# Substitutions in a nanobody against a bacterial DNA alkylation repair enzyme

The target, a bacterial DNA alkylation repair enzyme or one domain of it: MGFFANSKHGLAKAFEWSKHENEFIKRAGFVIMAAYGFADKAAGNEVFEQFFPVIEREANDDRIYVKKAVNWTLRNVGKRNVDLKKRAIVVAKRILAINSKSAKWIAKNAINELEKPDVNILNYPRNIYKPALLRVNR

The starting nanobody: QVQLQESGGGLVQPGGSLRLSCAASGDISKFLTTGWYRQSPGKQRELVATIFSDGDTNHVYSVKGRFTISRENAKNAWYLQMNSLKPEDTGVYYCHALSYDLRASWGQGTQVTVSS

A model of the two together, with the target as the first chain:
Amino acid sequence: MGFFANSKHGLAKAFEWSKHENEFIKRAGFVIMAAYGFADKAAGNEVFEQFFPVIEREANDDRIYVKKAVNWTLRNVGKRNVDLKKRAIVVAKRILAINSKSAKWIAKNAINELEKPDVNILNYPRNIYKPALLRVNR
Amino acid sequence: QVQLQESGGGLVQPGGSLRLSCAASGDISKFLTTGWYRQSPGKQRELVATIFSDGDTNHVYSVKGRFTISRENAKNAWYLQMNSLKPEDTGVYYCHALSYDLRASWGQGTQVTVSS
């Protein structure tokens, strides 16, 4: 997992693997995307907006390791900053409408976390999404 | 350093069609993604459609079934066919390319106006 998250080609593999027939390869693709969502401190929102159609496409895959990784990717992207949180909730609400048990679980789980008042928002990239208290204390 | 230039924007009535083109100054087969973003008045720039390095495409929900992205590697160009246009599609459309090191290249933008 971690070795692909730090590679220049890791995201290309993640997109390729996200449509793979093999459950564990497909899981690995989404795990890499989730790791980028959590760990990348500099990339603009446009990079992570490209993840949403991929998440939505695969939300009806009911294999347990895939649905958990898809959900994790959606939640990690949504915790990056306030704008991506709003987008992730909209995507989750569309996923909720898919007639699939995995899609309903992915959506309900993501909405439950992202709508909490105390959700831990990372504010990446920090040159754009600095908390007001941090700017005052500088 | 790859330069991107959009063309094909304009004024069109609701229900009409436009075809946008993006011309790149270099080899586009080396990008992780190529795509289109748009910025509506008073809103932030948002994704419209993407072509991945393996040739697969994705479109955002609001344009599925109406817009089609395509690419011609030999011409270093990609396109957005926009059908069944709505006033909500009005905005500046930007072509976008993402390198493997997550460095973005942007065009200057082309205006699309959908108005009765």

The site is mostly helical. Target Leu11, Ala12, Phe15, Tyr36 and Val47 offer nonpolar surface to the nanobody's three binding loops, CDR1 to CDR3. Target Lys19 pairs with acidic side chains in CDR2, while the nanobody's framework meets target Glu46, Glu49 and Gln50, among others.

All structures and binding effects here come from computation, and experiments might show something different. Numbering runs sequentially along each chain rather than by an antibody scheme, and residues belong to the nanobody unless marked as the target's. The starting design is the first lead.

## p.Leu32Ala, p.Asn58Trp, p.Leu98Tyr and p.Leu102Phe

Problem. Leu32 in CDR1 rests against target Leu11, Ala12 and Phe15, and Asn58 in CDR2 against target Pro53. In CDR3, Leu98 meets target Val47 and Leu102 meets target Tyr36. What follows from shrinking the first and making the others aromatic?

Solution. A large predicted loss. The candidate cannot be placed reliably on the target, and no single substitution can be blamed.

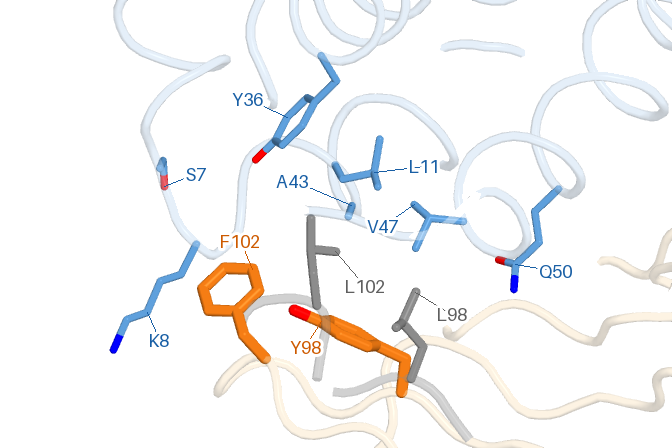
Substitutions p.Leu102Phe and p.Leu98Tyr are overlaid on the earlier pose near target Tyr36 and Val47, with old side chains gray, new ones orange and target residues blue. These views use one predicted model apiece and draw its polar contacts as dashes; the text goes by what most predictions agree on, which may be fewer bonds.

## p.Leu32Lys

Problem. Leu32 alone changes, to a flexible, positively charged lysine. How does that fare beside target Leu11, Ala12 and Phe15?

Solution. The predicted loss is large, and no dependable binding arrangement emerges. This nonpolar patch probably cannot compensate a charged group for the water it gives up.

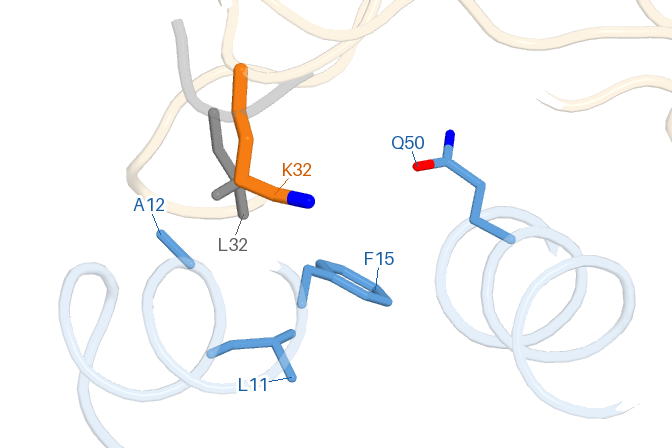
Substitution p.Leu32Lys is shown with target Leu11, Ala12 and Phe15.

## p.Lys30Arg, p.Thr34Ala, p.Asp54Ser and p.Ala104Ser

Problem. Lys30 and Thr34 in CDR1 make no lasting target contact. Asp54 in CDR2 forms a salt bridge with target Lys19, and Ala104 in CDR3 grazes target Glu46. What do the four substitutions do together?

Solution. They bring a predicted gain, and this candidate becomes the current lead. Ser104 hydrogen-bonds to target Glu46, while Arg30, Ala34 and Ser54 have no steady partner on the target. Asn58 gains a hydrogen bond to target Arg57, Thr50 replaces Thr33 in bonding to target Gln50, and Tyr100 leaves target His9. The new bonds may outweigh the lost salt bridge, but the credit cannot be divided.

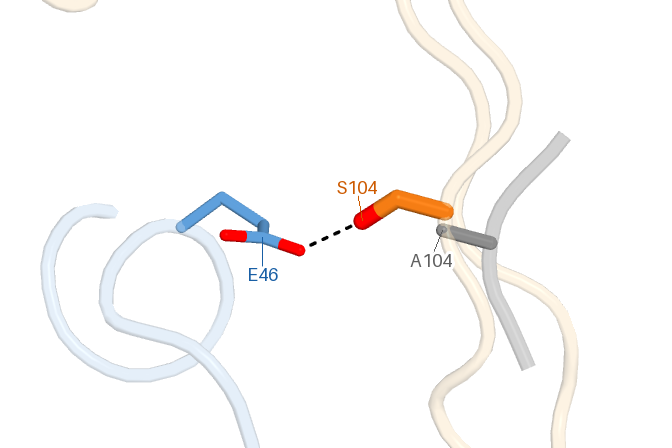
Substitution p.Ala104Ser is shown beside target Glu46.

## p.Leu32Trp, p.Thr33Leu, p.Leu98Pro and p.Ser104Leu

Problem. Leu32 covers the patch around target Ala12, Thr33 lies against target Gln50, Leu98 touches target Val47, and Ser104 bonds to target Glu46. How do four largely nonpolar replacements compare?

Solution. The result is a large predicted loss, with no trustworthy pose. Crowding, missing hydroxyl groups and proline's constraint on CDR3 are all possible causes.

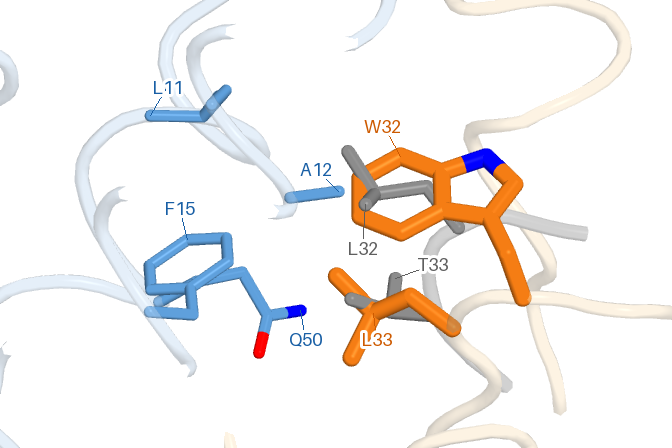
Substitutions p.Leu32Trp and p.Thr33Leu are overlaid on the earlier pose near target Leu11, Phe15 and Gln50.

## p.Asp56Trp, p.His96Ser, p.Leu98Arg and p.Leu102Tyr

Problem. Asp56 in CDR2 makes a salt bridge with target Lys19. In CDR3, His96 meets target Glu46, Leu98 meets target Val47, and Leu102 meets target Tyr36 and Val47. What happens when all four change?

Solution. Predicted binding suffers a large loss. The candidate's placement is too uncertain to supply an explanation, though removing a salt bridge and putting charge beside a valine could both contribute.

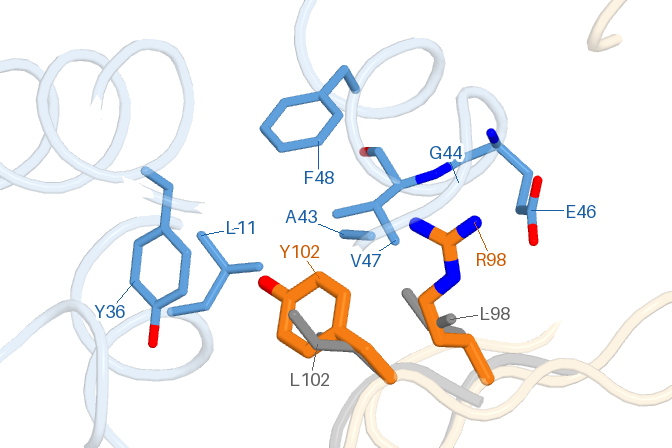
Substitutions p.Leu102Tyr and p.Leu98Arg are overlaid on the earlier pose near target Tyr36, Glu46 and Val47.

## p.Leu32Pro, p.His96Phe, p.Leu98Phe and p.Tyr100Trp

Problem. Leu32 sits on target Leu11, Ala12 and Phe15. His96 and Leu98 touch target Glu46 and Val47 respectively, and Tyr100 reaches target Lys8 and Ala12. What comes of a proline in CDR1 and bulkier aromatics in CDR3?

Solution. This combination gives a large predicted loss. Pro32 only brushes target Ala12, Phe96 shifts to target Gln50, Phe98 meets target Val47 and Gln50, and Trp100 keeps target Ala12. Framework Tyr37 trades its hydrogen bond with target Gln50 for one with target Glu49. Uncovering the nonpolar patch may matter, but its effect is not isolated.

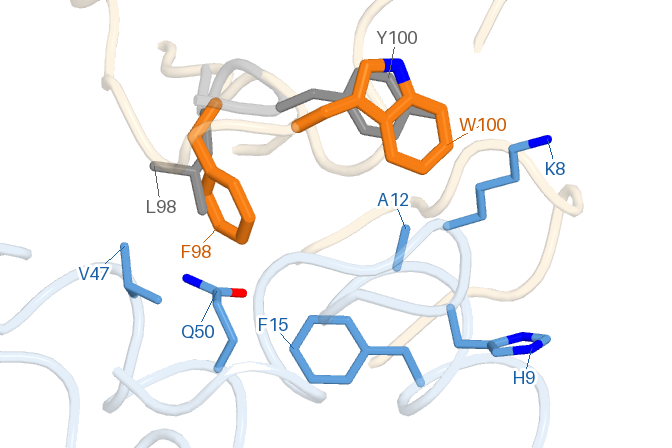
Substitutions p.Tyr100Trp and p.Leu98Phe appear with target Lys8, Ala12, Val47 and Gln50.

## p.Tyr100His

Problem. Tyr100 in CDR3 leans on target Lys8 and Ala12. What does a smaller ring do here?

Solution. Predicted binding is about unchanged, so the current lead stays. His100 only skims both residues, and the hydrogen bond to target Gln50 passes from Thr50 to Thr33. Close packing at position 100 appears dispensable.

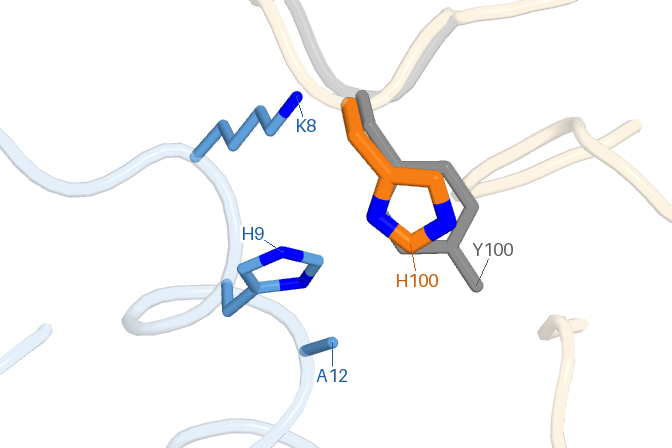
Substitution p.Tyr100His is shown with target Lys8, His9 and Ala12.

## p.Leu102Trp

Problem. Leu102 in CDR3 nestles against target Tyr36 and Val47. How does the much larger tryptophan compare?

Solution. It produces a large predicted loss. Trp102 keeps both partners and adds target Leu11, Asp40, Ala43 and Phe48. The added contacts do not explain the loss, though the ring may be wedged into a space better suited to leucine. Touching more of the target need not mean fitting it better.

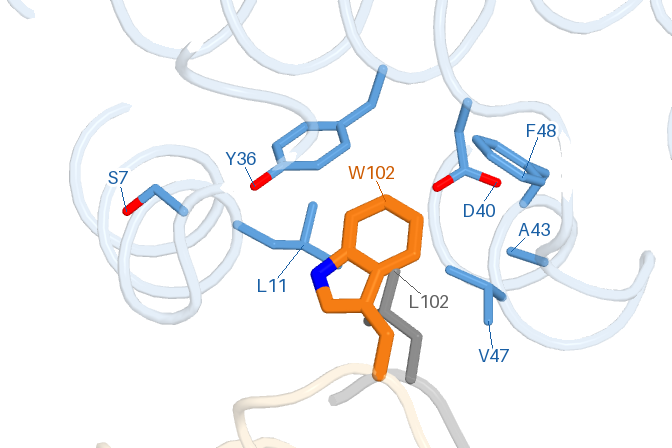
Substitution p.Leu102Trp appears among target Leu11, Tyr36, Asp40, Ala43, Val47 and Phe48.

## p.Tyr100Asp

Problem. A short, acidic side chain replaces the ring that touches target Lys8 and Ala12. What is the effect?

Solution. A large loss is predicted. Asp100 makes only glancing contact with target Lys8 and forms no salt bridge. Since histidine is tolerated with little contact, the likelier cause is the negative charge or the absence of a ring.

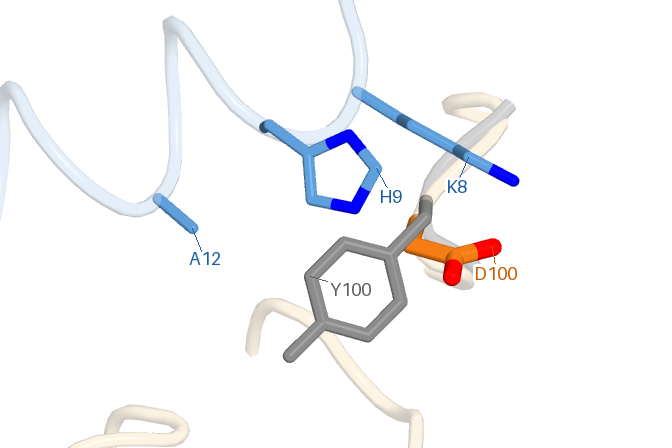
Substitution p.Tyr100Asp is shown with target Lys8, His9 and Ala12.

## p.His96Lys

Problem. His96, at the base of CDR3, lies against target Glu46. What happens with lysine next to that acid?

Solution. The candidate shows a large predicted loss. Lys96 still touches target Glu46 but forms no salt bridge, and framework Tyr61 loses contact with target Arg94. Nearby opposite charges do not guarantee a pair, and the lysine may be paying for partial burial without one.

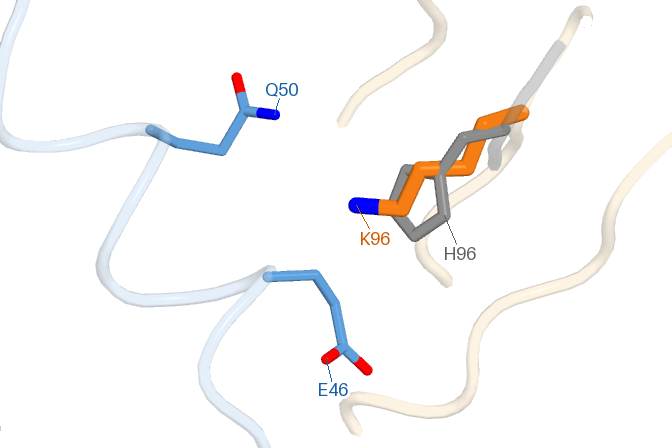
Substitution p.His96Lys appears beside target Glu46 and Gln50.

## p.Asp56His

Problem. Asp56 in CDR2 rests against target Lys19 and pairs with its charge. How does a mostly neutral histidine fare?

Solution. There is a predicted loss. His56 stays against target Lys19 and hydrogen-bonds to target Arg57, but the salt bridge is gone. The new bond seems to be worth less than the charge pair.

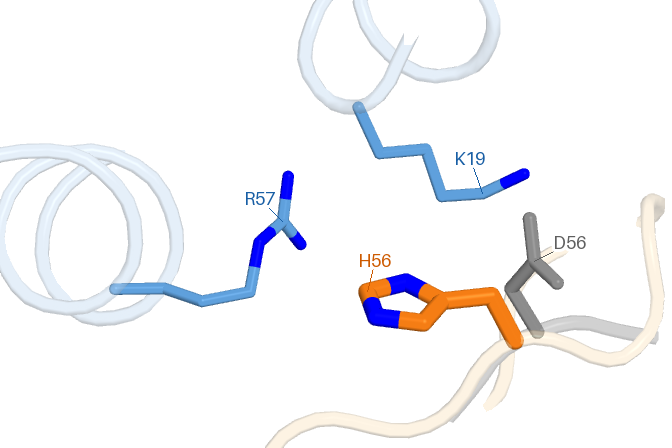
Substitution p.Asp56His is shown with target Lys19 and Arg57.

## p.Phe52Trp

Problem. Phe52 in CDR2 contacts target Phe15. What does enlarging its ring system do?

Solution. The prediction is essentially level, and phenylalanine stays. Trp52 reaches target Gln50 as well as target Phe15, while Leu32 loses its contact with the latter. These changes may offset each other.

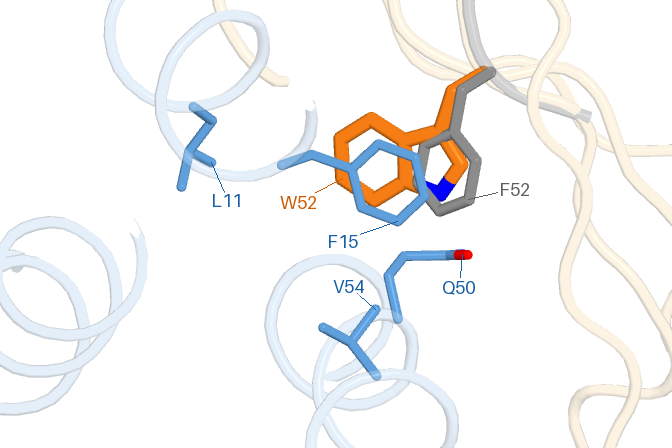
Substitution p.Phe52Trp appears with target Leu11, Phe15, Gln50 and Val54.

## p.Ser104Thr

Problem. Ser104 in CDR3 touches and hydrogen-bonds to target Glu46. Threonine keeps the hydroxyl and adds a methyl group. What follows?

Solution. A predicted loss follows. Thr104 remains against target Glu46 without the hydrogen bond, and Tyr61 parts from target Arg94. The methyl group may turn the hydroxyl away, which suggests that serine's bond is useful.

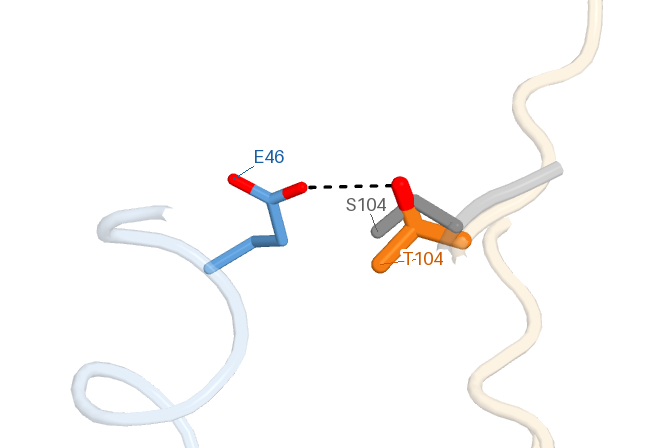
Substitution p.Ser104Thr is shown beside target Glu46.

## p.Thr50Ile

Problem. Thr50 in CDR2 touches and hydrogen-bonds to target Gln50. What happens with isoleucine, similarly branched but nonpolar?

Solution. A predicted gain makes this candidate the current lead. Ile50 lies against target Gln50, whose hydrogen bond returns to Thr33. Asn58 loses its bond to target Arg57, and Ser104 sits less closely against target Glu46. The handover to Thr33 also occurs with p.Tyr100His, p.Leu102Trp and p.Asp56His without a gain, so isoleucine's nonpolar packing is the likelier benefit.

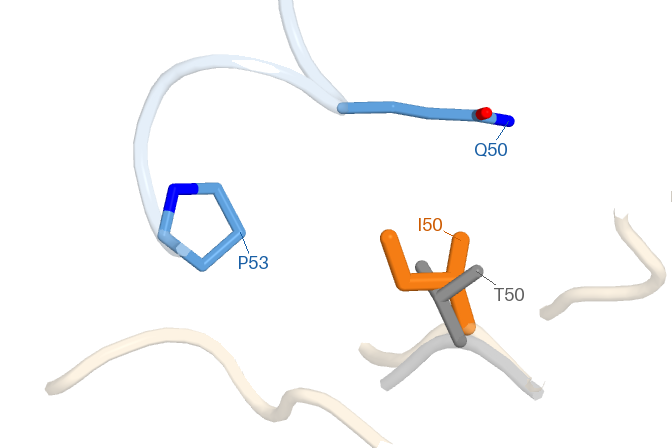
Substitution p.Thr50Ile appears with target Gln50 and Pro53.

## p.Thr33Gln

Problem. Thr33 in CDR1 now both touches and hydrogen-bonds to target Gln50. How does a longer polar side chain compare?

Solution. The predicted loss is large, and the candidate has no reliable pose. Glutamine can form hydrogen bonds too, but may be too long for this spot.

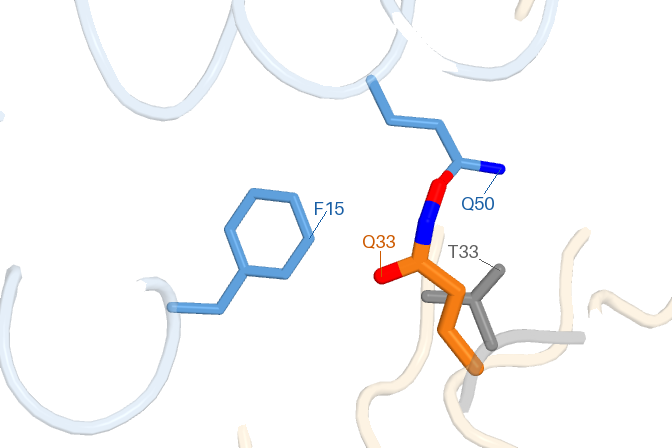
Substitution p.Thr33Gln is shown with target Phe15 and Gln50.

## p.His96Asn

Problem. His96 still rests on target Glu46. What does a smaller, neutral amide do there?

Solution. Little changes in predicted binding, so histidine is kept. Asn96 lightly touches target Glu46 and Gln50, while Leu102 gains contact with target Ala43 and Ser104 settles against target Glu46. Taken with the lysine result, this suggests that the position tolerates compact polar residues better than a long, charged one.

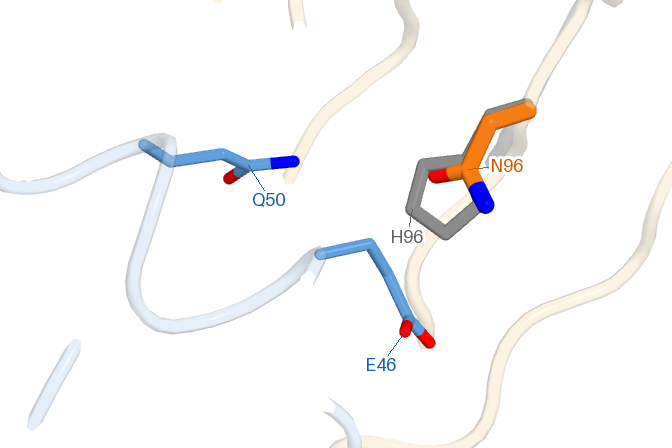
Substitution p.His96Asn appears beside target Glu46 and Gln50.

## p.Phe52Leu

Problem. Phe52 meets target Phe15 at one aromatic contact in CDR2. What happens when leucine takes its place?

Solution. The substitution yields a predicted gain and is carried forward. Leu52 keeps the contact with target Phe15, and Asn58 regains its hydrogen bond to target Arg57. Asp56 lies less closely against target Lys19 but retains the salt bridge. With tryptophan making little difference, the position seems to need no ring, and leucine may let CDR2 settle more comfortably.

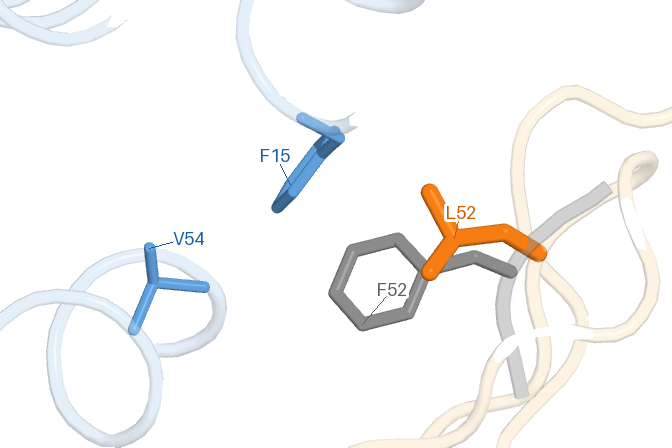
Substitution p.Phe52Leu is shown with target Phe15 and Val54.

## The resulting design

The best design overall: QVQLQESGGGLVQPGGSLRLSCAASGDISRFLTAGWYRQSPGKQRELVAIILSSGDTNHVYSVKGRFTISRENAKNAWYLQMNSLKPEDTGVYYCHALSYDLRSSWGQGTQVTVSS

It carries p.Lys30Arg, p.Thr34Ala, p.Thr50Ile, p.Phe52Leu, p.Asp54Ser and p.Ala104Ser. Together they give a large predicted gain over the start, with a confidently modelled interface.

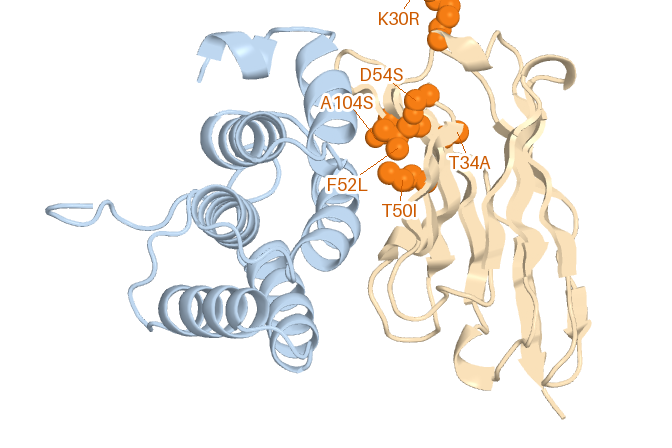
The whole final complex is shown with the target pale blue, the nanobody pale orange and side chains that differ from the start as orange spheres.

## What this target wants from a binder

The predictions favor medium-sized aliphatic side chains: Leu32 on target Leu11 and Ala12, Leu52 on target Phe15, Leu102 on target Tyr36 and Val47, and Ile50 against target Gln50. Leu98 on target Val47 fits the pattern, though it is never changed alone.

Around these, they favor short polar groups, with Thr33 bonding to target Gln50, Ser104 bonding to target Glu46, and Asp56 pairing with target Lys19. Asn58 and framework Tyr37, Gln44, Leu47, Tyr61 and Trp106 complete the modelled interface, but their individual worth is untested. There is some latitude at position 96, which takes histidine or asparagine, and at position 100, which takes tyrosine or histidine.

The predictions argue against lysine at 32 or 96, aspartate at 100, tryptophan at 102, glutamine at 33, threonine at 104 and histidine at 56. On this surface, a side chain's fit appears to count for more than its size or the number of residues it touches.